# Reading a minibinder's interface with MdmC, mutant by mutant

The binder covers a mostly helical surface of MdmC, a putative O-methyltransferase from Brochothrix, where charged and polar side chains surround a few aromatic and aliphatic ones. It is a 71-residue minibinder with three helices.

Target sequence: MSEFNLTKKYIEETCSYEPDFFNQIRDSIIAAGINEMSIDADSAQFLRVLLKTTGAKNVLELGTLGGYSAILFASIIPATGHVTTIDNDVRYQPLSQGNAEKTGYKDKITFICNDGLKAMEQLASEGATFDFFFIDAAKNSYINYYEWALSMAKPGAMIVADNTLWKGEVPDPDKTSNPIRAMRRFNEYVSQDERVDVIITTTGDGMTLARVK

Starting binder: SKLAEFMKKYLKKLAKIGKNYGDNFNEDEDDELDKMYDKLSAADREKANKKIRLLFKAFVEEAERLEKEAQ

Every verdict here rests on computed structures and predicted interface quality, with nothing measured at the bench. Each mutant is compared with its parent, the best design so far. Mutations are always in the binder, and their contact partners are always in the target.

## 1. R45K and F56R

On binder helix 3, R45 forms a salt bridge with target E188, and F56 rests against N144 and E147. The modelled interface deteriorates sharply, and the parent stays. The mutant cannot be placed reliably, so its contacts are unknown. Lysine keeps the charge with less reach, and arginine replaces a ring with a flexible cation; either could be costly.

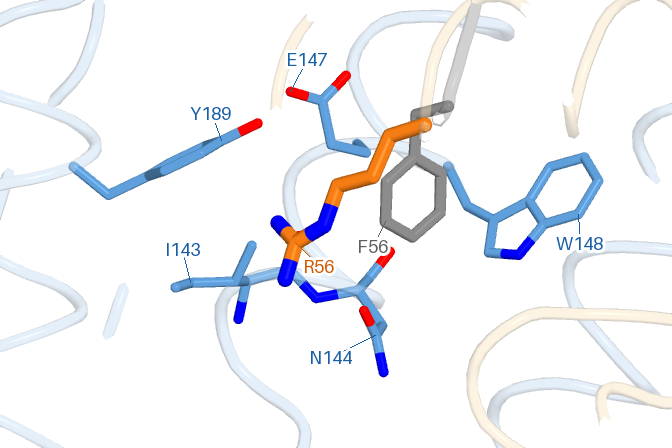
F56R overlaid on the parent's pose near target I143, N144, E147, W148 and Y189, with the old side chain gray, the new one orange and target residues blue. Throughout, dashed lines are the polar contacts of just the one model drawn; a bond that most other predictions lack is treated as absent in the text.

## 2. I17V, Y37W and E67I

I17 on helix 1 touches target L117, Y37 on helix 2 lies against R185 and hydrogen-bonds to E188, and E67 on helix 3 meets S125. The result is a much poorer modelled interface, so none is kept. No dependable placement emerges. Tryptophan lacks tyrosine's hydroxyl, making the E188 bond one suspect.

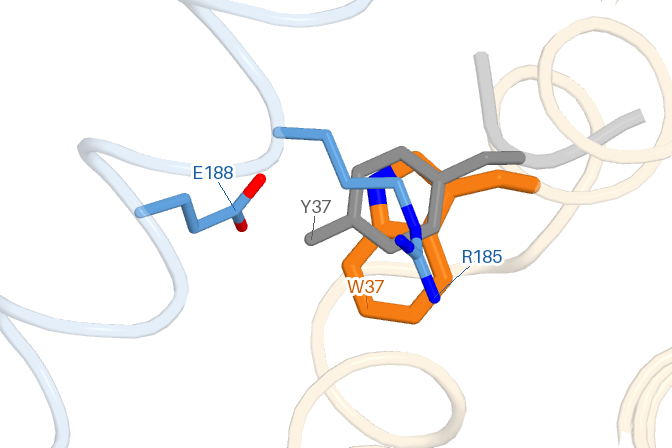
Y37W beside target R185 and E188.

## 3. Y10H, G22H and N49Q

Y10 on helix 1 hydrogen-bonds to target N144, and loop residue G22 grazes D115. N49 on helix 3 contacts Y189 and hydrogen-bonds to Q192. The modelled interface deteriorates badly, leaving the parent in place. With the docking uncertain, altered hydrogen-bond reach and reduced loop flexibility are only guesses at the cause.

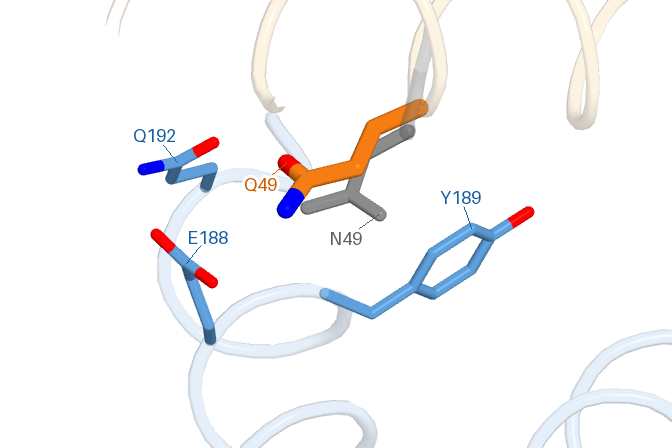
N49Q near target E188, Y189 and Q192.

## 4. D30G and R53F

D30 on helix 2 sits against target N140. R53 on helix 3 hydrogen-bonds to the backbone of Y189 and lies along Y189, D193 and the like-charged R195. A large deterioration of the modelled interface rules this pair out, and the binder's position is unresolved. Phenylalanine cannot supply arginine's hydrogen bond, while glycine may loosen the helix.

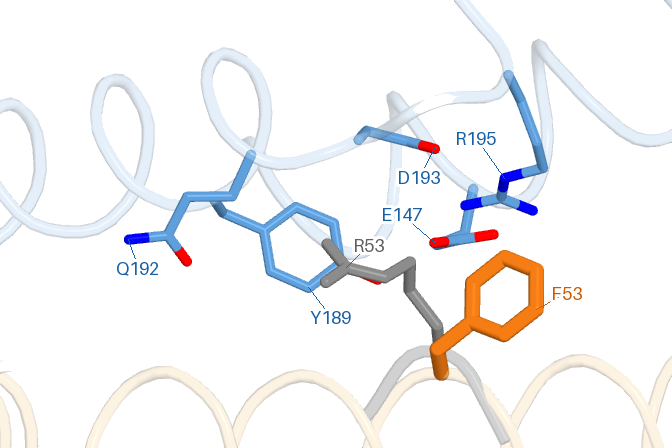
R53F overlaid on the parent's pose, with target Y189, D193 and R195.

## 5. D30Y, K35W and N49M

On helix 2, D30 contacts target N140 and K35 contacts R181, while N49 on helix 3 meets Y189 and Q192. The modelled interface falls far behind the parent's, and the mutations are dropped. There is no trustworthy arrangement to inspect. Two bulky rings might crowd helix 2, and methionine gives up the amide that bonds to Q192.

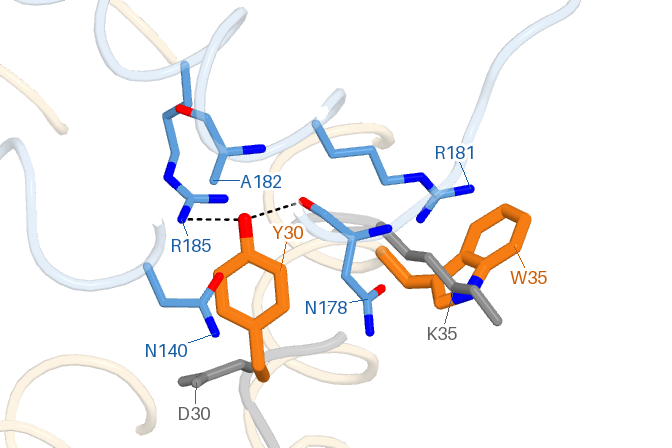
D30Y and K35W near target N140, N178, R181, A182 and R185.

## 6. R45N and E46H

These helix 3 neighbours provide the salt bridge to target E188 and a contact with Q192, respectively. Replacing both makes the modelled interface deteriorate steeply, so the parent stands. The mutant has no reliable docking, but a short, neutral asparagine cannot preserve the salt bridge, which may contribute.

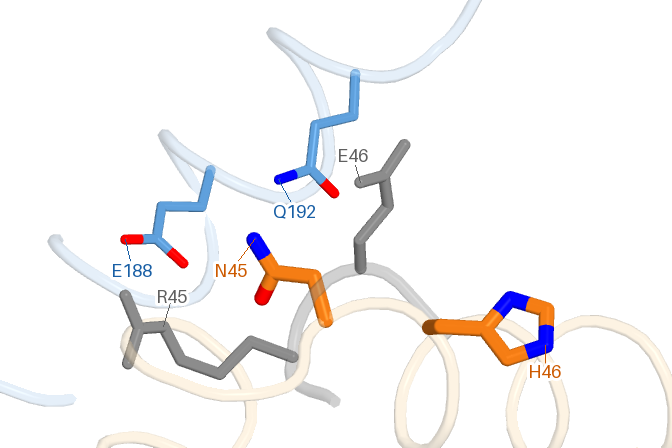
R45N and E46H overlaid on the parent's pose beside target E188 and Q192.

## 7. D31V and D34H

On helix 2, D31 brushes target N178 and R181, while D34 touches R181 and forms a salt bridge with R185. The modelled interface deteriorates, and neither mutation is retained. The new contacts cannot be read with confidence. Perhaps two acids are lost beside the target's arginines without enough packing in return.

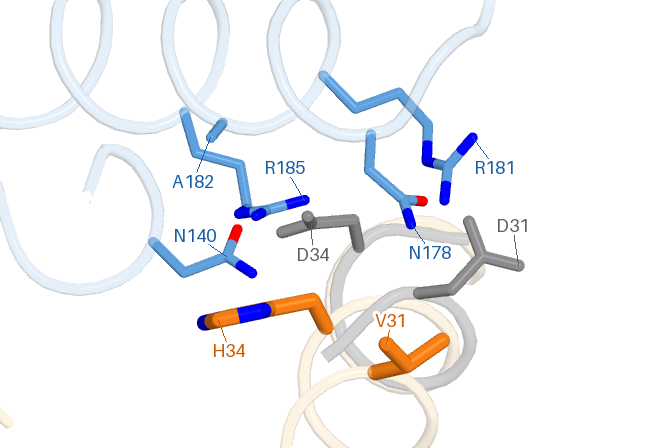
D31V and D34H near target N178, R181 and R185.

## 8. L14K, R45L and R53L

L14 on helix 1 makes glancing contact with target N144. R45 pairs with E188, and R53 bonds to the Y189 backbone. Here the modelled interface deteriorates severely, and the starting design remains the parent. No clear placement is predicted. Leucine can reproduce neither arginine's polar bonds, a plausible cause that cannot be separated from L14K.

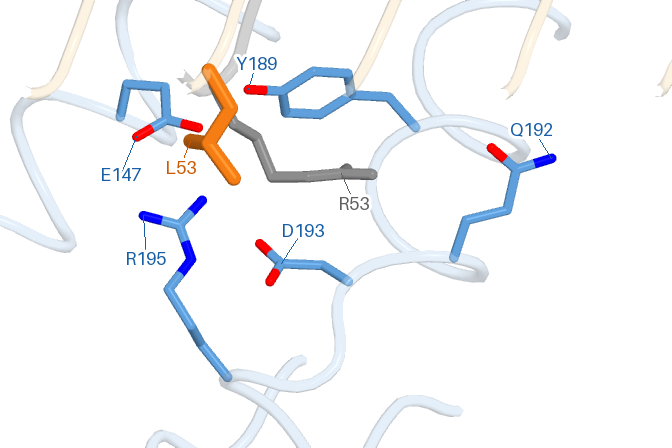
R53L overlaid on the parent's pose near target Y189, D193 and R195.

## 9. D23H, F59T and E64R

Loop residue D23 hydrogen-bonds to target D115, G116 and Y145, although this puts its negative charge near that of D115. F59 and E64 on helix 3 have no consistent partners. The modelled interface improves greatly, and this mutant becomes the parent.

The binder shifts, leaving H23 without lasting contact. T59 meets target W148, while R64 touches S125 and hydrogen-bonds to the backbones of A124 and S151. Binder D34 also gains contact with A182, and V60 with S151. Arginine's long reach to backbone carbonyls may anchor helix 3, and relief of charge repulsion may help, but no mutation is tested alone.

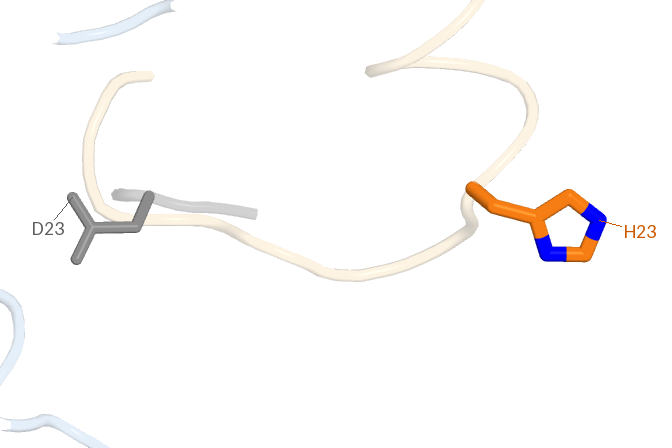
D23H with the old binder overlaid on the new pose and no target residue close enough to draw.

## 10. D38N and E67L

In this parent, D38 on helix 2 forms a salt bridge with target R181, and E67 lies against S125 and E126. The modelled interface deteriorates heavily, and the pair is discarded. L67 keeps both contacts, but N38 only skims R181, and binder D34 loses A182. The missing salt bridge is a likely cost, and leucine may also suit its polar surroundings poorly.

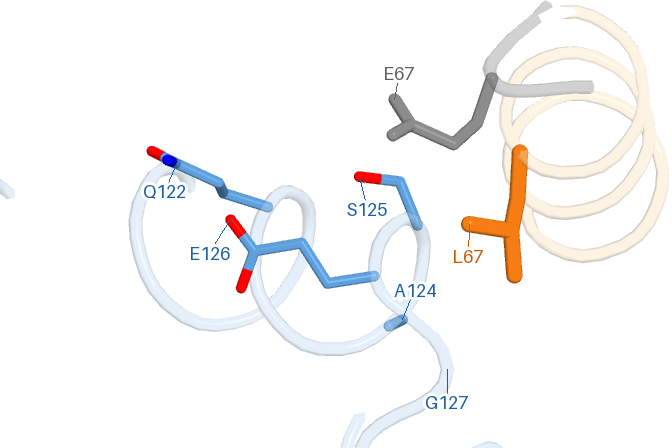
E67L near target Q122, A124, S125 and E126.

## 11. I17Y and R53Y

I17 touches target L117, and R53 still bonds to the Y189 backbone. With tyrosine at both positions, the modelled interface is far weaker, so the parent is unchanged. The binder's placement becomes uncertain. A rigid ring probably cannot mimic arginine's bonding geometry, though added bulk at position 17 could also matter.

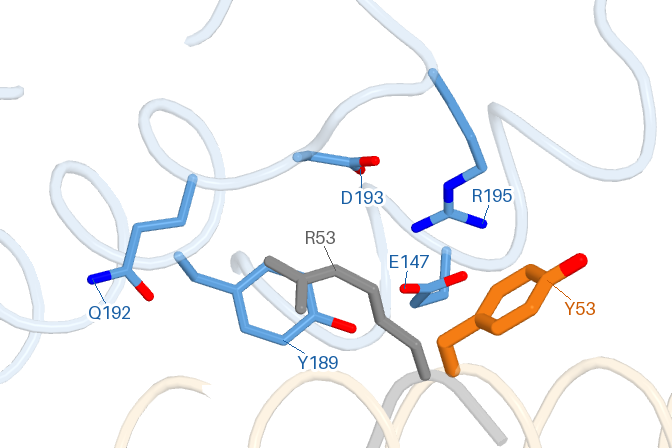
R53Y among target E147, Y189, Q192, D193 and R195.

## 12. D38N, E46H and E67D

D38 pairs with target R181, E46 lightly touches Q192, and E67 meets S125 and E126. The modelled interface deteriorates, and the set is left behind.

N38 loses the salt bridge, H46 settles against Q192, and D67 reaches only S125. Binder D34 again loses A182, but D31 now pairs with R181. That substitute bridge might explain why the loss is smaller than in mutant 10, although the accompanying mutations differ too.

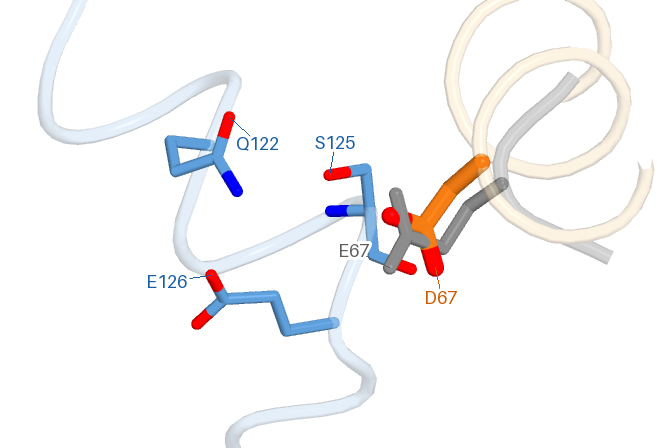
E67D beside target Q122, S125 and E126.

## 13. F25Y, D34F and D38E

Loop residue F25 has no regular partner. D34 touches target R181 and A182 and pairs with R185, while D38 pairs with R181. This combination improves the modelled interface and is carried forward.

F34 trades the salt bridge for contact across N140, N178, R181, A182 and R185. E38 keeps its bridge and adds packing against R181, while Y25 remains unengaged. Elsewhere, binder Y21 gains target L117, and N49 hydrogen-bonds to R185. A ring lying along the arginines, with a longer acid nearby, plausibly covers this patch better, though the contributions cannot be separated.

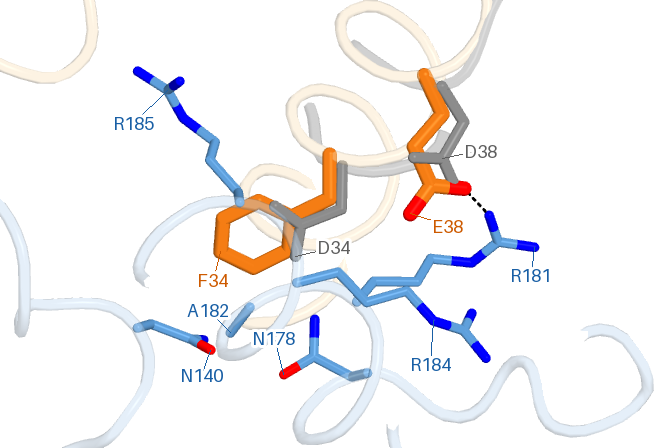
D34F and D38E with target N140, N178, R181, A182 and R185.

## 14. D30G, K35E and R53W

D30 hydrogen-bonds to target N140, K35 leans on R181, and R53 contacts D193 and bonds to the Y189 backbone. The modelled interface suffers a major deterioration, so mutant 13 remains the parent. No credible docking shows why, but positions 30 and 53 both lose side chains that were making hydrogen bonds.

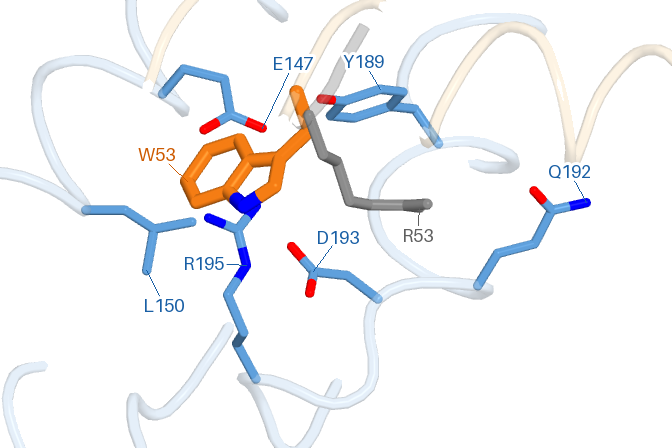
R53W overlaid on the parent's pose near target Y189, D193 and R195.

## 15. G18Y and H23D

Neither G18 on helix 1 nor H23 in the loop has a persistent target contact, and H23D restores the starting residue. The modelled interface improves, and both are kept.

Y18 rests against target W148 and hydrogen-bonds to N144 and W148, while D23 finds no stable partner. This suggests that tyrosine fills unused space, although it is not tested alone. Histidine at position 23 appears dispensable in this pose.

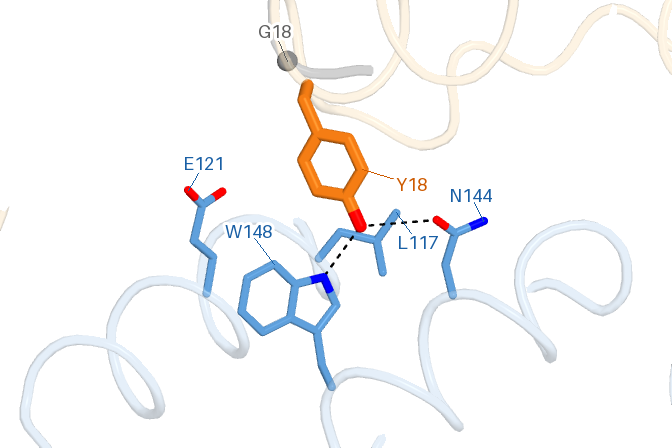
G18Y near target L117, E121, N144 and W148.

## 16. E46K and T59R

On helix 3, E46 just reaches target Q192, and T59 contacts W148. An improvement in the modelled interface makes this mutant the parent. K46 still only grazes Q192, and R59 keeps W148, so the contacts do not explain the gain. A cation–π interaction with the tryptophan is one possibility.

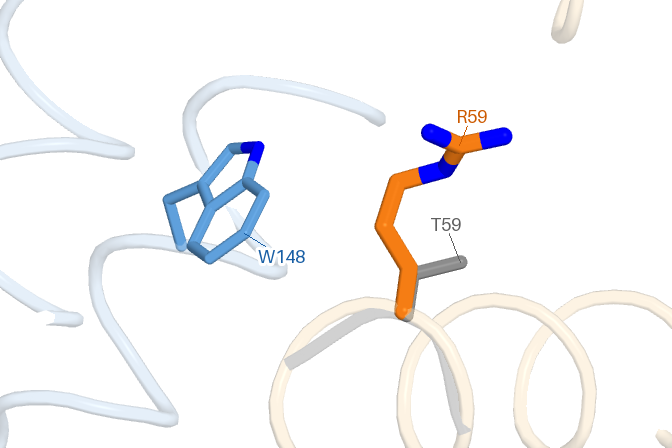
T59R beside target W148.

## What the predictions favor

Mutant 16 is the best design overall, with a modelled interface that is confidently placed and far better than the start's. It carries G18Y, F25Y, D34F, D38E, E46K, F59R and E64R.

Final binder: SKLAEFMKKYLKKLAKIYKNYGDNYNEDEDDELFKMYEKLSAADRKKANKKIRLLFKARVEEARRLEKEAQ

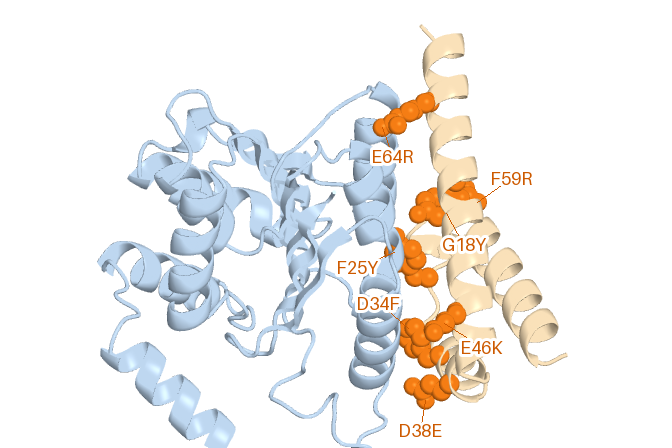
The final complex, with the target pale blue, the binder pale orange and side chains that differ from the start as orange spheres.

On helix 1 and the following loop, the predictions favor rings that also hydrogen-bond. Binder Y18 engages target N144 and W148, and in the final model Y21 and Y25 cover D115 and L117.

On helix 2, they favor aromatic packing alongside an acid: F34 against target R181 and R185, Y37 bonding to E188, and E38 pairing with R181.

On helix 3, they favor long hydrogen-bond donors. Binder R45 pairs with target E188, R53 engages D193 and the Y189 backbone, and R64 reaches the backbones of A124 and S151. Between them, N49 supplies an amide for R185 and Q192, F56 a ring for N144 and E147, and R59 packing for W148.

The predictions disfavor neutralizing position 38, replacing R45, or putting hydrophobic or aromatic residues at position 53. Mutants that replace D30 or N49 also fare poorly. All these mutations come in combinations, so each preference is an inference about the modelled interface.